# Nanobody edits against a Stappiaceae HTH psq-type domain-containing protein

The target is an HTH psq-type domain-containing protein from Stappiaceae.

Target sequence: MSPPSAPFAPPAHIAPYVEVLGEALAIRFFLAFGGSELYLPRRPDRSMVVELTGPDKAAMLAEHLGPGIVRVPIPKPWLAAVLEREGKSKAAIARLLHVDQTTVRRWAARARDRTQLSLFDT

Starting nanobody, numbered sequentially along the chain: EVQLVESGGGLVQPGGSLTLSCAASGFTFDDSILAWYRQAPGKKRELVAAILLDLVLDYMDSVKGRFTISRDNAKNSVYLQMNSLRAEDTAVYYCARFRPLGNGKLSWGQGTLVTVSS

Predicted starting complex, target first:
Amino acid sequence: MSPPSAPFAPPAHIAPYVEVLGEALAIRFFLAFGGSELYLPRRPDRSMVVELTGPDKAAMLAEHLGPGIVRVPIPKPWLAAVLEREGKSKAAIARLLHVDQTTVRRWAARARDRTQLSLFDT
Amino acid sequence: EVQLVESGGGLVQPGGSLTLSCAASGFTFDDSILAWYRQAPGKKRELVAAILLDLVLDYMDSVKGRFTISRDNAKNSVYLQMNSLRAEDTAVYYCARFRPLGNGKLSWGQGTLVTVSS
């Protein structure tokens, strides 16, 4: 049975990161490591992950992501939505995510449309 | 070489204030996430506050309203203003740096000790 949809629900491919790290740390994790390749366990990159997350959460990530090279995703629309909920301006979000402000505004408009459609369906 | 040098720690009474400073060199300061972490004896290192540009990314819950992170790009420095200090704030405070959407490497300072005691 699927949980109810929420406007900020993480896409399936990043959900394990958010479940392990929690939302606030996952934002920092994606900003730090997004687009990087990490080797898990027994790799030098393991120490960089531990420095950011602490040892307990780094071990949980390694367990869930499996052995070998893991390429950390860059979930920009999700990051933009969560940062805006936290009160960050669209201009700051655009600068942080290396996109133009028009893109951030487009992501925000699409999220609002989904919320309005959900209200009509009830 | 990336260098982060903390200063401003010391002994202070409960309810007092301190300003921690971190002087940075060896990297492009303006596009880095800068953070303060702390580690109390026998405890895990924990995030206190983080900042990118003028955007404060986080404060730990127990310091909200008492601590303020800020930066001065002209001096390549990041600050932590600590007010209403409590015994629980006693720790070694570390300055840290990483680039958004970069290689994920954190750089650490050597730390500055803050002791809050009567």
């Amino acid at each position: 049975m699927s949980p109810p949809s929420a406007p900020f629900a993480p896409p399936a491919h990043i959900a394990p990161y958010v479940e392990v790290l929690g939302e606030a740390l996952a934002i920092r994790f994606f900003l730090a490591f997004g687009g990087s390749e990490l080797y898990l366990p027994r790799r030098p990159d393991r120490s960089m992950v531990v420095e950011l997350t602490g040892p307990d959460k780094a071990a949980m990530l390694a367990e869930h992501l499996g052995p070998g090279i893991v390429r950390v995703p860059i979930p920009k629309p999700w990051l933009a939505a969560v940062l805006e909920r936290e009160g960050k301006s669209k201009a700051a979000i655009a600068r942080l995510l290396h996109v133009d402000q028009t893109t951030v505004r487009r992501w925000a408009a699409r999220a609002r449309d989904r919320t309005q459609l959900s209200l009509f369906d009830t | 070489e990336v260098q982060l040098v903390e200063s401003g720690g010391g002994l202070v009474q409960p309810g007092g204030s301190l300003t921690l400073s971190c002087a940075a060199s060896g990297f492009t300061f303006d596009d880095s996430i800068l953070a303060w972490y702390r580690q109390a004896p026998g405890k895990k290192r924990e995030l206190v506050a983080a900042i990118l540009l003028d955007l404060v990314l986080d404060y730990m819950d127990s310091v909200k309203g008492r601590f303020t992170i800020s930066r001065d790009n002209a001096k390549n420095s990041v600050y932590l203003q600590m007010n209403s200090l409590r015994a629980e704030d006693t720790a070694v405070y570390y300055c840290a740096r990483f680039r958004p959407l970069g290689n994920g490497k954190l750089s650490w300072g050597q730390g500055t000790l803050v002791t809050v005691s009567s």

All structures and binding changes described here are computed predictions, not measurements.

## L101G + L106P

The predicted consequence of L101G + L106P is a loss of binding against the starting design, which remains the template. In the binder's CDR3, L101 lies against target L31, I74, L97 and H98, while L106 meets target E51. The variant cannot be placed reliably, perhaps because it loses hydrophobic bulk, perhaps because proline distorts the loop.

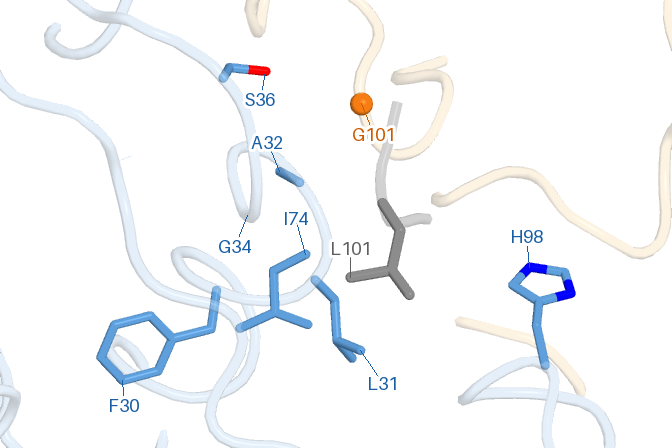
L101G, with the old side chain gray, the new residue orange, and target residues including L31, I74 and H98 blue. Here and below, any dashes link polar atoms that lie close in one sampled model; the text counts only contacts that most of the models share.

## V56P

Per the model, binding after V56P moves neither up nor down appreciably, and the template stays. Neither residue at this CDR2 position holds a steady target contact, which may explain the tolerance. Elsewhere, binder L101 loses touch with target H98.

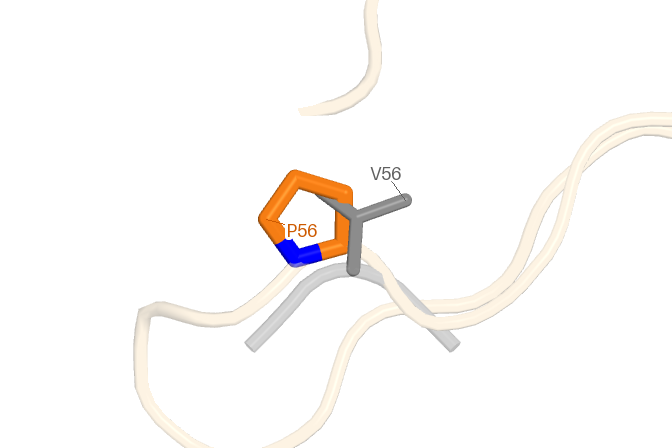
V56P, with the old binder laid onto the new pose and no target residue close enough to draw.

## G102D

G102D underperforms the template in predicted binding and is dropped. Binder G102 only grazes target L31 and A32, yet aspartate leaves the binding mode uncertain. A charged side chain may fit poorly beside these nonpolar residues, or the loop may need glycine's flexibility.

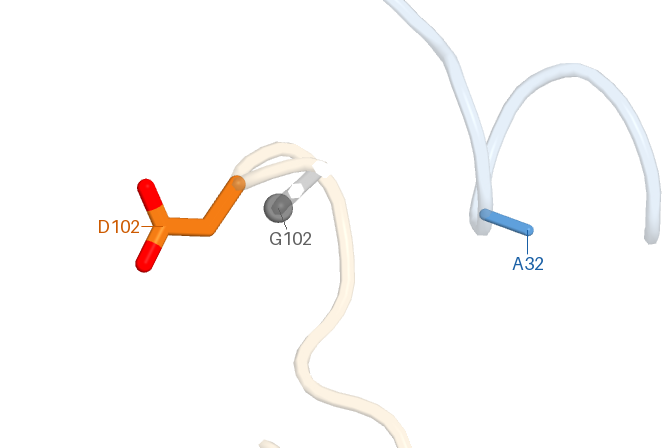
G102D beside target A32.

## L53P + G104P

With L53P + G104P introduced, predicted affinity falls, so neither is kept. Binder L53 has no stable contact, but G104 forms a backbone hydrogen bond with target A32. Proline restricts the backbone and lacks an amide hydrogen, so it could disrupt that pairing. Without a dependable structure for the variant, either edit could be responsible.

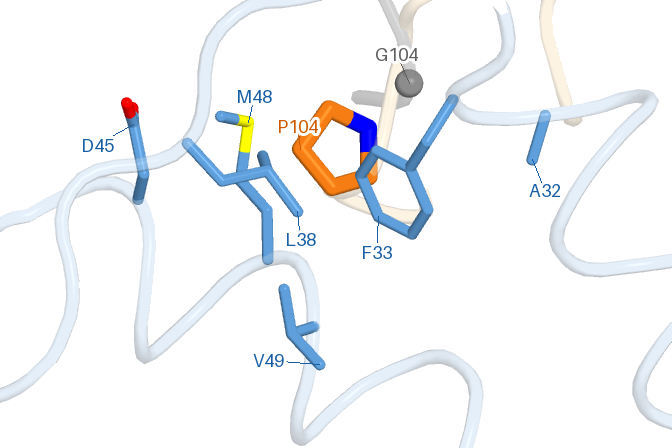
G104P laid onto the template's pose, near target A32, F33 and M48.

## L101F

L101F appears beneficial to predicted binding and enters the template. Binder F101 keeps the backbone hydrogen bond to target L31 and the packing against L31, I74 and L97, while exchanging H98 for G34 and K76. Binder R45 also gains a salt bridge to target E51. The broad aromatic ring probably fills this largely nonpolar site more completely than leucine does.

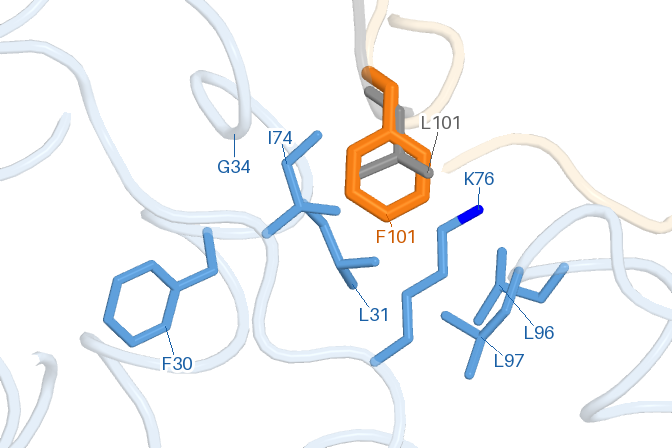
L101F among target L31, G34, I74, K76 and L97.

## R99D + K105A

Relative to the template, R99D + K105A makes the modelled interaction much weaker and is discarded. Binder R99 only brushes target L31, as binder K105 does target M48, and the variant has no reliable placement. Such light contacts do not explain the loss. Removing two positive charges and adding a negative one may alter CDR3's shape or electrostatics.

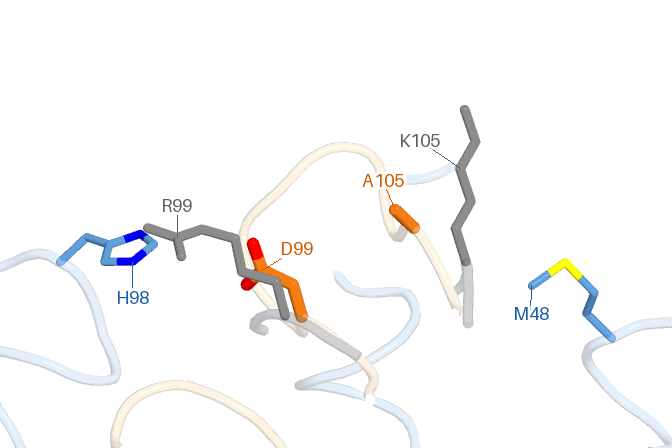
R99D + K105A laid onto the template's pose, with target M48 and H98.

## D58I + G104I

D58I + G104I makes little difference to predicted complex formation, and the template stands. Binder position 58 gives up its salt bridge with target R28 and meets target L52. Binder position 104 trades its backbone hydrogen bond with target A32 for packing against F33 and M48. Other contacts also shift, and the new hydrophobic packing may offset the lost polar bonds.

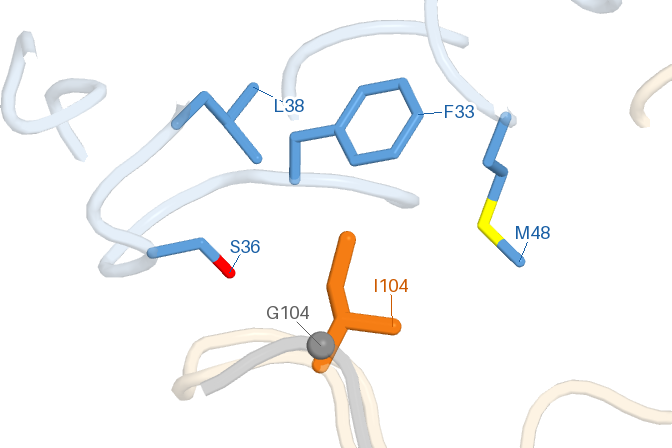
G104I near target F33 and M48, with the old binder laid onto the new pose.

## R99S + F101V + K105V

After R99S + F101V + K105V, computed binding moves sharply downward, and the edits are set aside. No convincing complex emerges. Valine is probably too short to span the target surface from L31 to I74 and L97 as binder F101 does, but the binder also loses the positive charges at 99 and 105 again, so the causes are entangled.

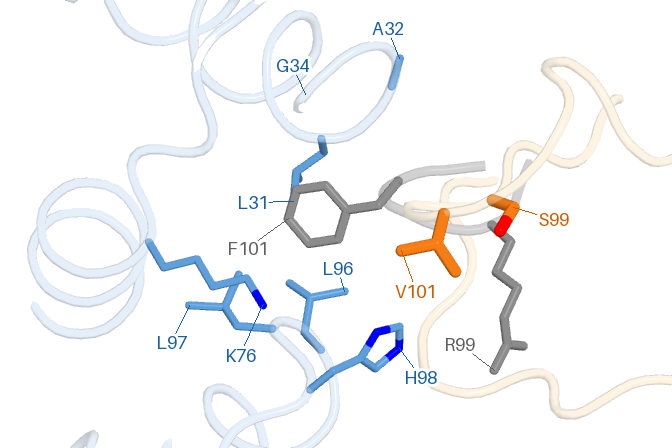
F101V and R99S laid onto the template's pose, near target L31, K76, L97 and H98.

## L52I + D58E

L52I + D58E outperforms the template in predicted binding and replaces it. Binder I52 touches target L31 and L96, as leucine did. Binder E58 preserves the salt bridge to target R28 while its packing moves to A24. Binder L53 gains target A92, and binder R45 loses its bridge to target E51. Isoleucine's branching may fit better, though this pair does not isolate it.

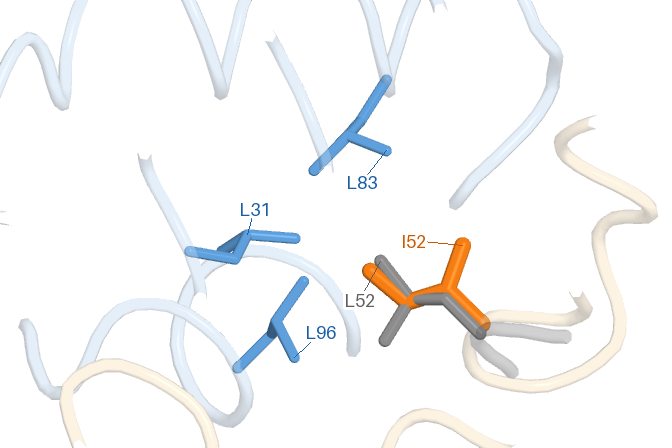
L52I beside target L31, L83 and L96.

## I52L + F101G

With I52L + F101G, expected affinity drops steeply, leaving the template unchanged. The variant has no trustworthy pose. Glycine removes the whole ring that rested on target L31, G34, I74, K76 and L97, a plausible cause, although reverting binder position 52 may contribute.

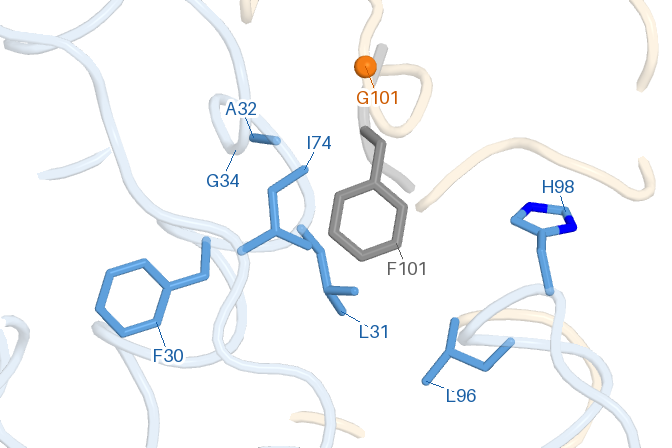
F101G with target L31, G34, I74 and H98.

## V56P + N103G

V56P + N103G appears highly beneficial to modelled binding, and both edits are carried forward. Binder P56 makes no lasting contact, and G103 retains asparagine's backbone hydrogen bond to target A32. Binder L53 gains target L96, while binder L57 shifts from target R28 to A24. V56P alone is neutral on the starting design, so glycine may be easing the CDR3 turn, but the edits could also act together.

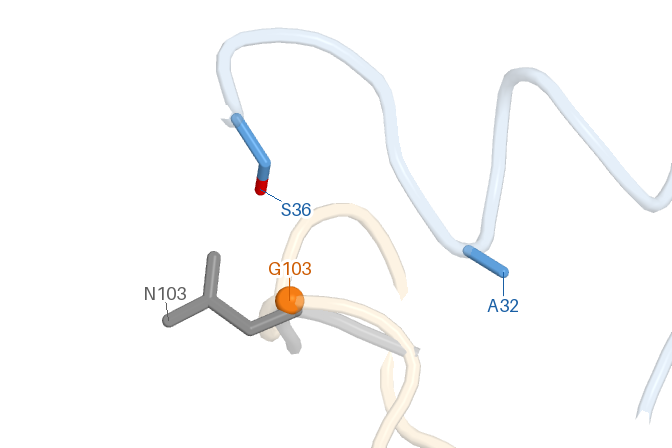
N103G near target A32 and S36.

## I52L + F101L

I52L + F101L makes the predicted interaction far weaker than the template's and is not retained. Binder position 52 keeps target L31 but loses L96, and neighbouring binder L53 loses target A92 and L96. Binder L101 still bonds to target L31 and picks up H98, but gives up G34, I74, K76, L79 and L97. Hydrophobicity alone seems insufficient without a matching shape.

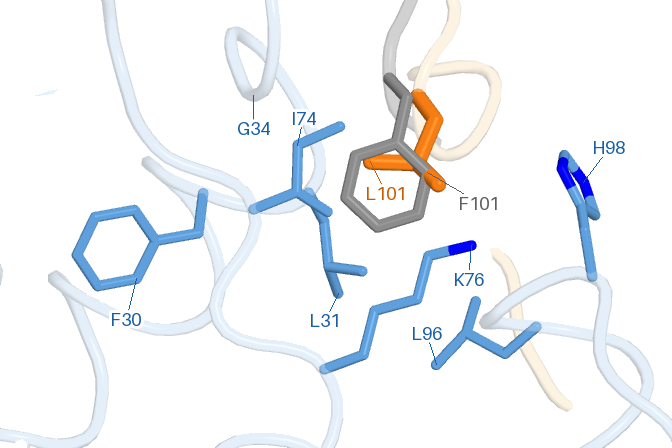
F101L among target L31, I74, K76 and H98.

## F98L

The computed consequence of F98L is essentially no difference in binding, so the template keeps F98. Leucine holds on to target A32 and L52 while releasing R28 and L31, and binder I33 now reaches target R28. An aromatic ring seems dispensable here.

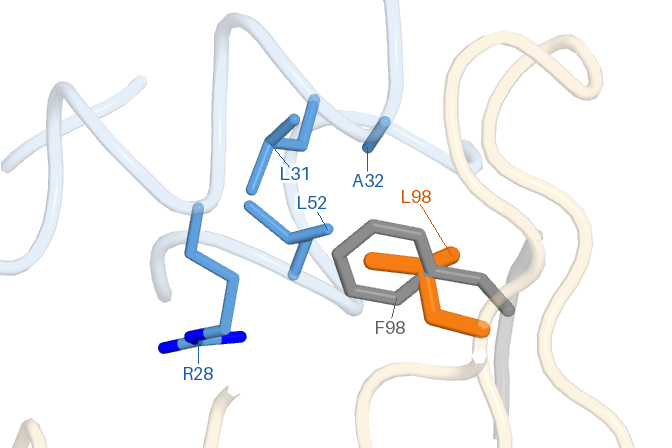
F98L with target R28, L31, A32 and L52.

## I52L + L57P + F98I

Per the model, binding after I52L + L57P + F98I moves far downward, and the template stays. Binder position 52 again loses target L96. Binder P57 lacks leucine's contacts with target A24 and I27, and binder I98 retains only target A32. Packing thins at every edited site, so the loss may be cumulative.

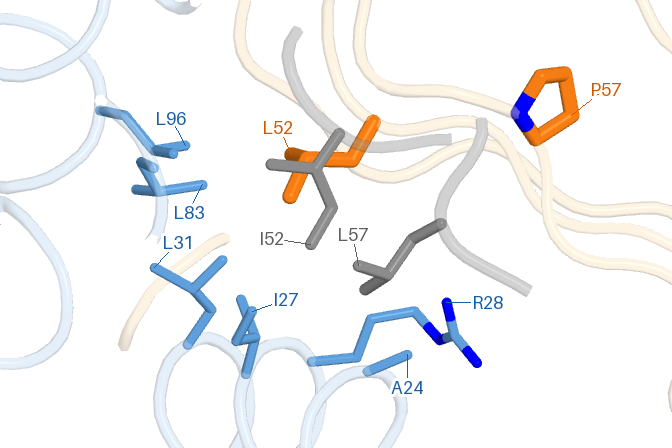
I52L and L57P near target A24, I27, L31 and L96.

## I52V + G104E

I52V + G104E falls short of the template in predicted binding and is dropped. Binder V52 still reaches target L31 and L96. Binder E104 loses the backbone hydrogen bond to target A32 and merely skims M48, against which binder K105 now rests. Unlike the earlier isoleucine at 104, glutamate offers little packing in exchange, though valine's smaller size may also matter.

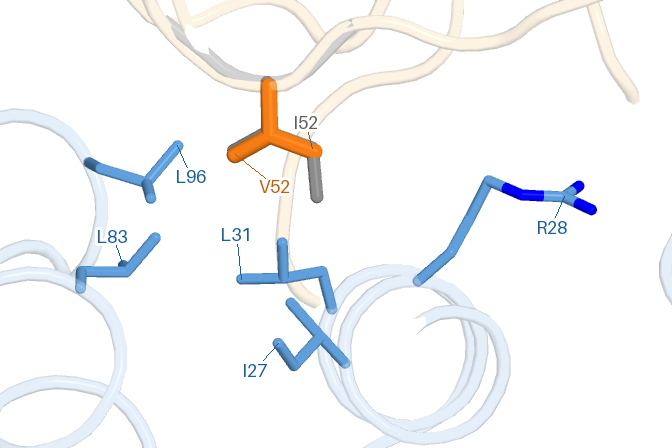
I52V beside target I27, L31 and L96.

## S32N + E58D + R99K

With S32N + E58D + R99K introduced, predicted affinity rises, and the variant becomes the template. The edited residues' own contacts do not explain it: binder 32 still has no steady partner, 58 keeps target A24 and the R28 salt bridge, and 99 still grazes target L31. Nearby, binder A50 gains target R28 and binder I52 gains target I27 and R28, as binder L47 and L57 lose contacts there. CDR2 may sit more snugly against this helix.

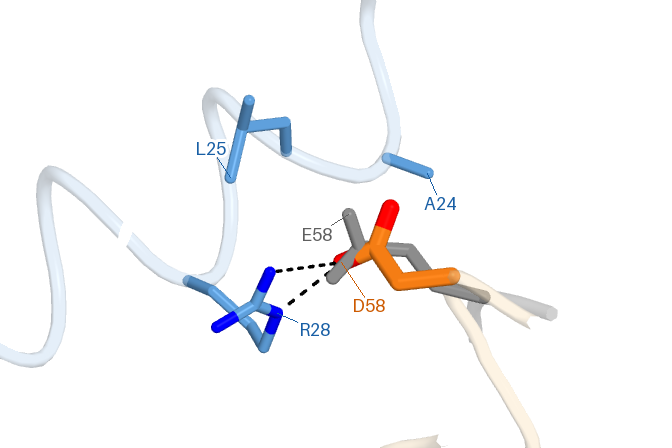
E58D with target A24, L25 and R28.

## D58M + F101T

D58M + F101T appears severely detrimental to computed binding and is discarded. The binder adopts a different pose. Its uncharged M58 cannot form the salt bridge to target R28 and lies against target L52. Binder T101 loses the hydrogen bond to target L31 and the ring's packing, leaving a glancing contact with target S36. Losing both anchors may be what displaces the binder.

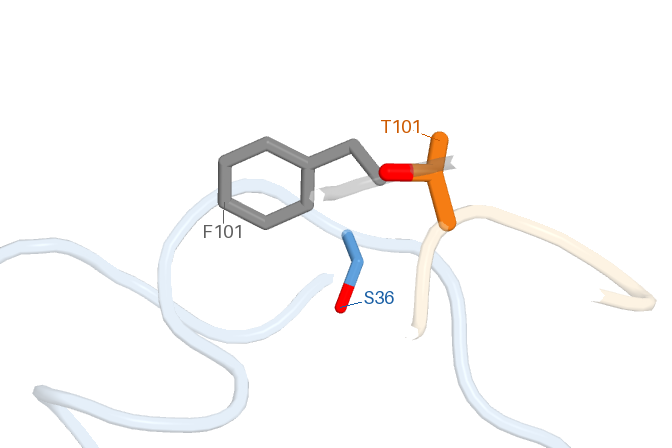
F101T near target S36, with the old binder laid onto the new pose.

## I52L + D58E

Relative to the template, I52L + D58E makes the expected interaction much weaker and is not adopted. Binder L52 keeps target L31 and L96 but loses I27 and R28. Binder E58 touches target R28 without a salt bridge and leaves A24. Binder L53 also loses target A92 and L96, and binder D31 its hydrogen bond to target H98. Earlier templates accommodate E58, which casts suspicion on leucine without proving it responsible.

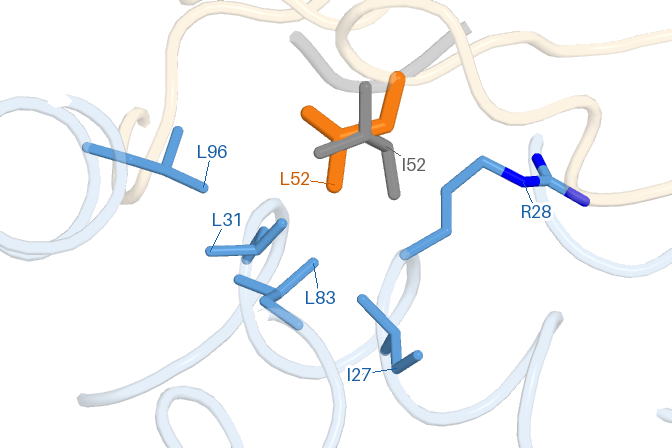
I52L among target I27, R28, L31 and L96.

## S32N + L52I + V56P + R99K + L101F + N103G

The best design carries these edits and is predicted to bind far better than the start, with a confidently modelled interface.

Final sequence: EVQLVESGGGLVQPGGSLTLSCAASGFTFDDNILAWYRQAPGKKRELVAAIILDLPLDYMDSVKGRFTISRDNAKNSVYLQMNSLRAEDTAVYYCARFKPFGGGKLSWGQGTLVTVSS

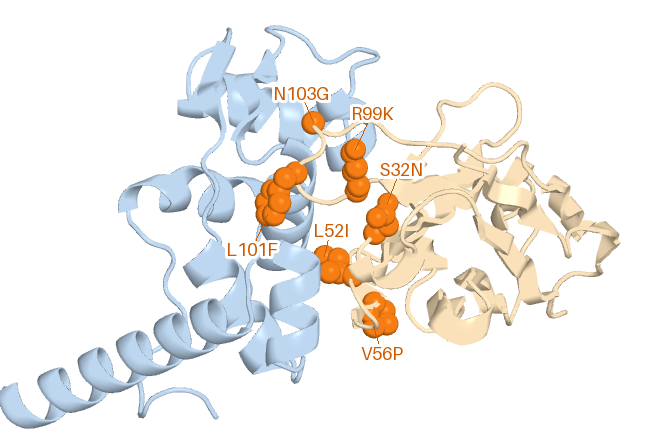
The whole final complex, with the target pale blue, the binder pale orange and side chains that differ from the start as orange spheres.

## What the target wants from a binder

The predictions favor an aromatic ring at binder 101, the one gain traced to a single edit. Phenylalanine covers target L31, G34, I74, K76, L79 and L97 while its backbone bonds to L31. Glycines at binder 103 and 104 continue that backbone pairing at target A32. Binder 98 accepts either phenylalanine or leucine against target A32 and L52.

In CDR2, they favor isoleucine at 52, against target I27, R28, L31 and L96, and an acidic residue at binder 58 facing target R28, with aspartate in the best design. That design also has salt bridges from binder D54 to target K88 and from binder R45 to target E51, although neither binder position is tested.

The predictions argue against shrinking binder 101, returning 52 to leucine, placing aspartate at 102, or removing the positive charges at 99 and 105 together. Proline and glutamate at 104 also accompany losses. Apart from G102D, these warnings rest on combined edits, so they mark likely risks and leave the individual causes open.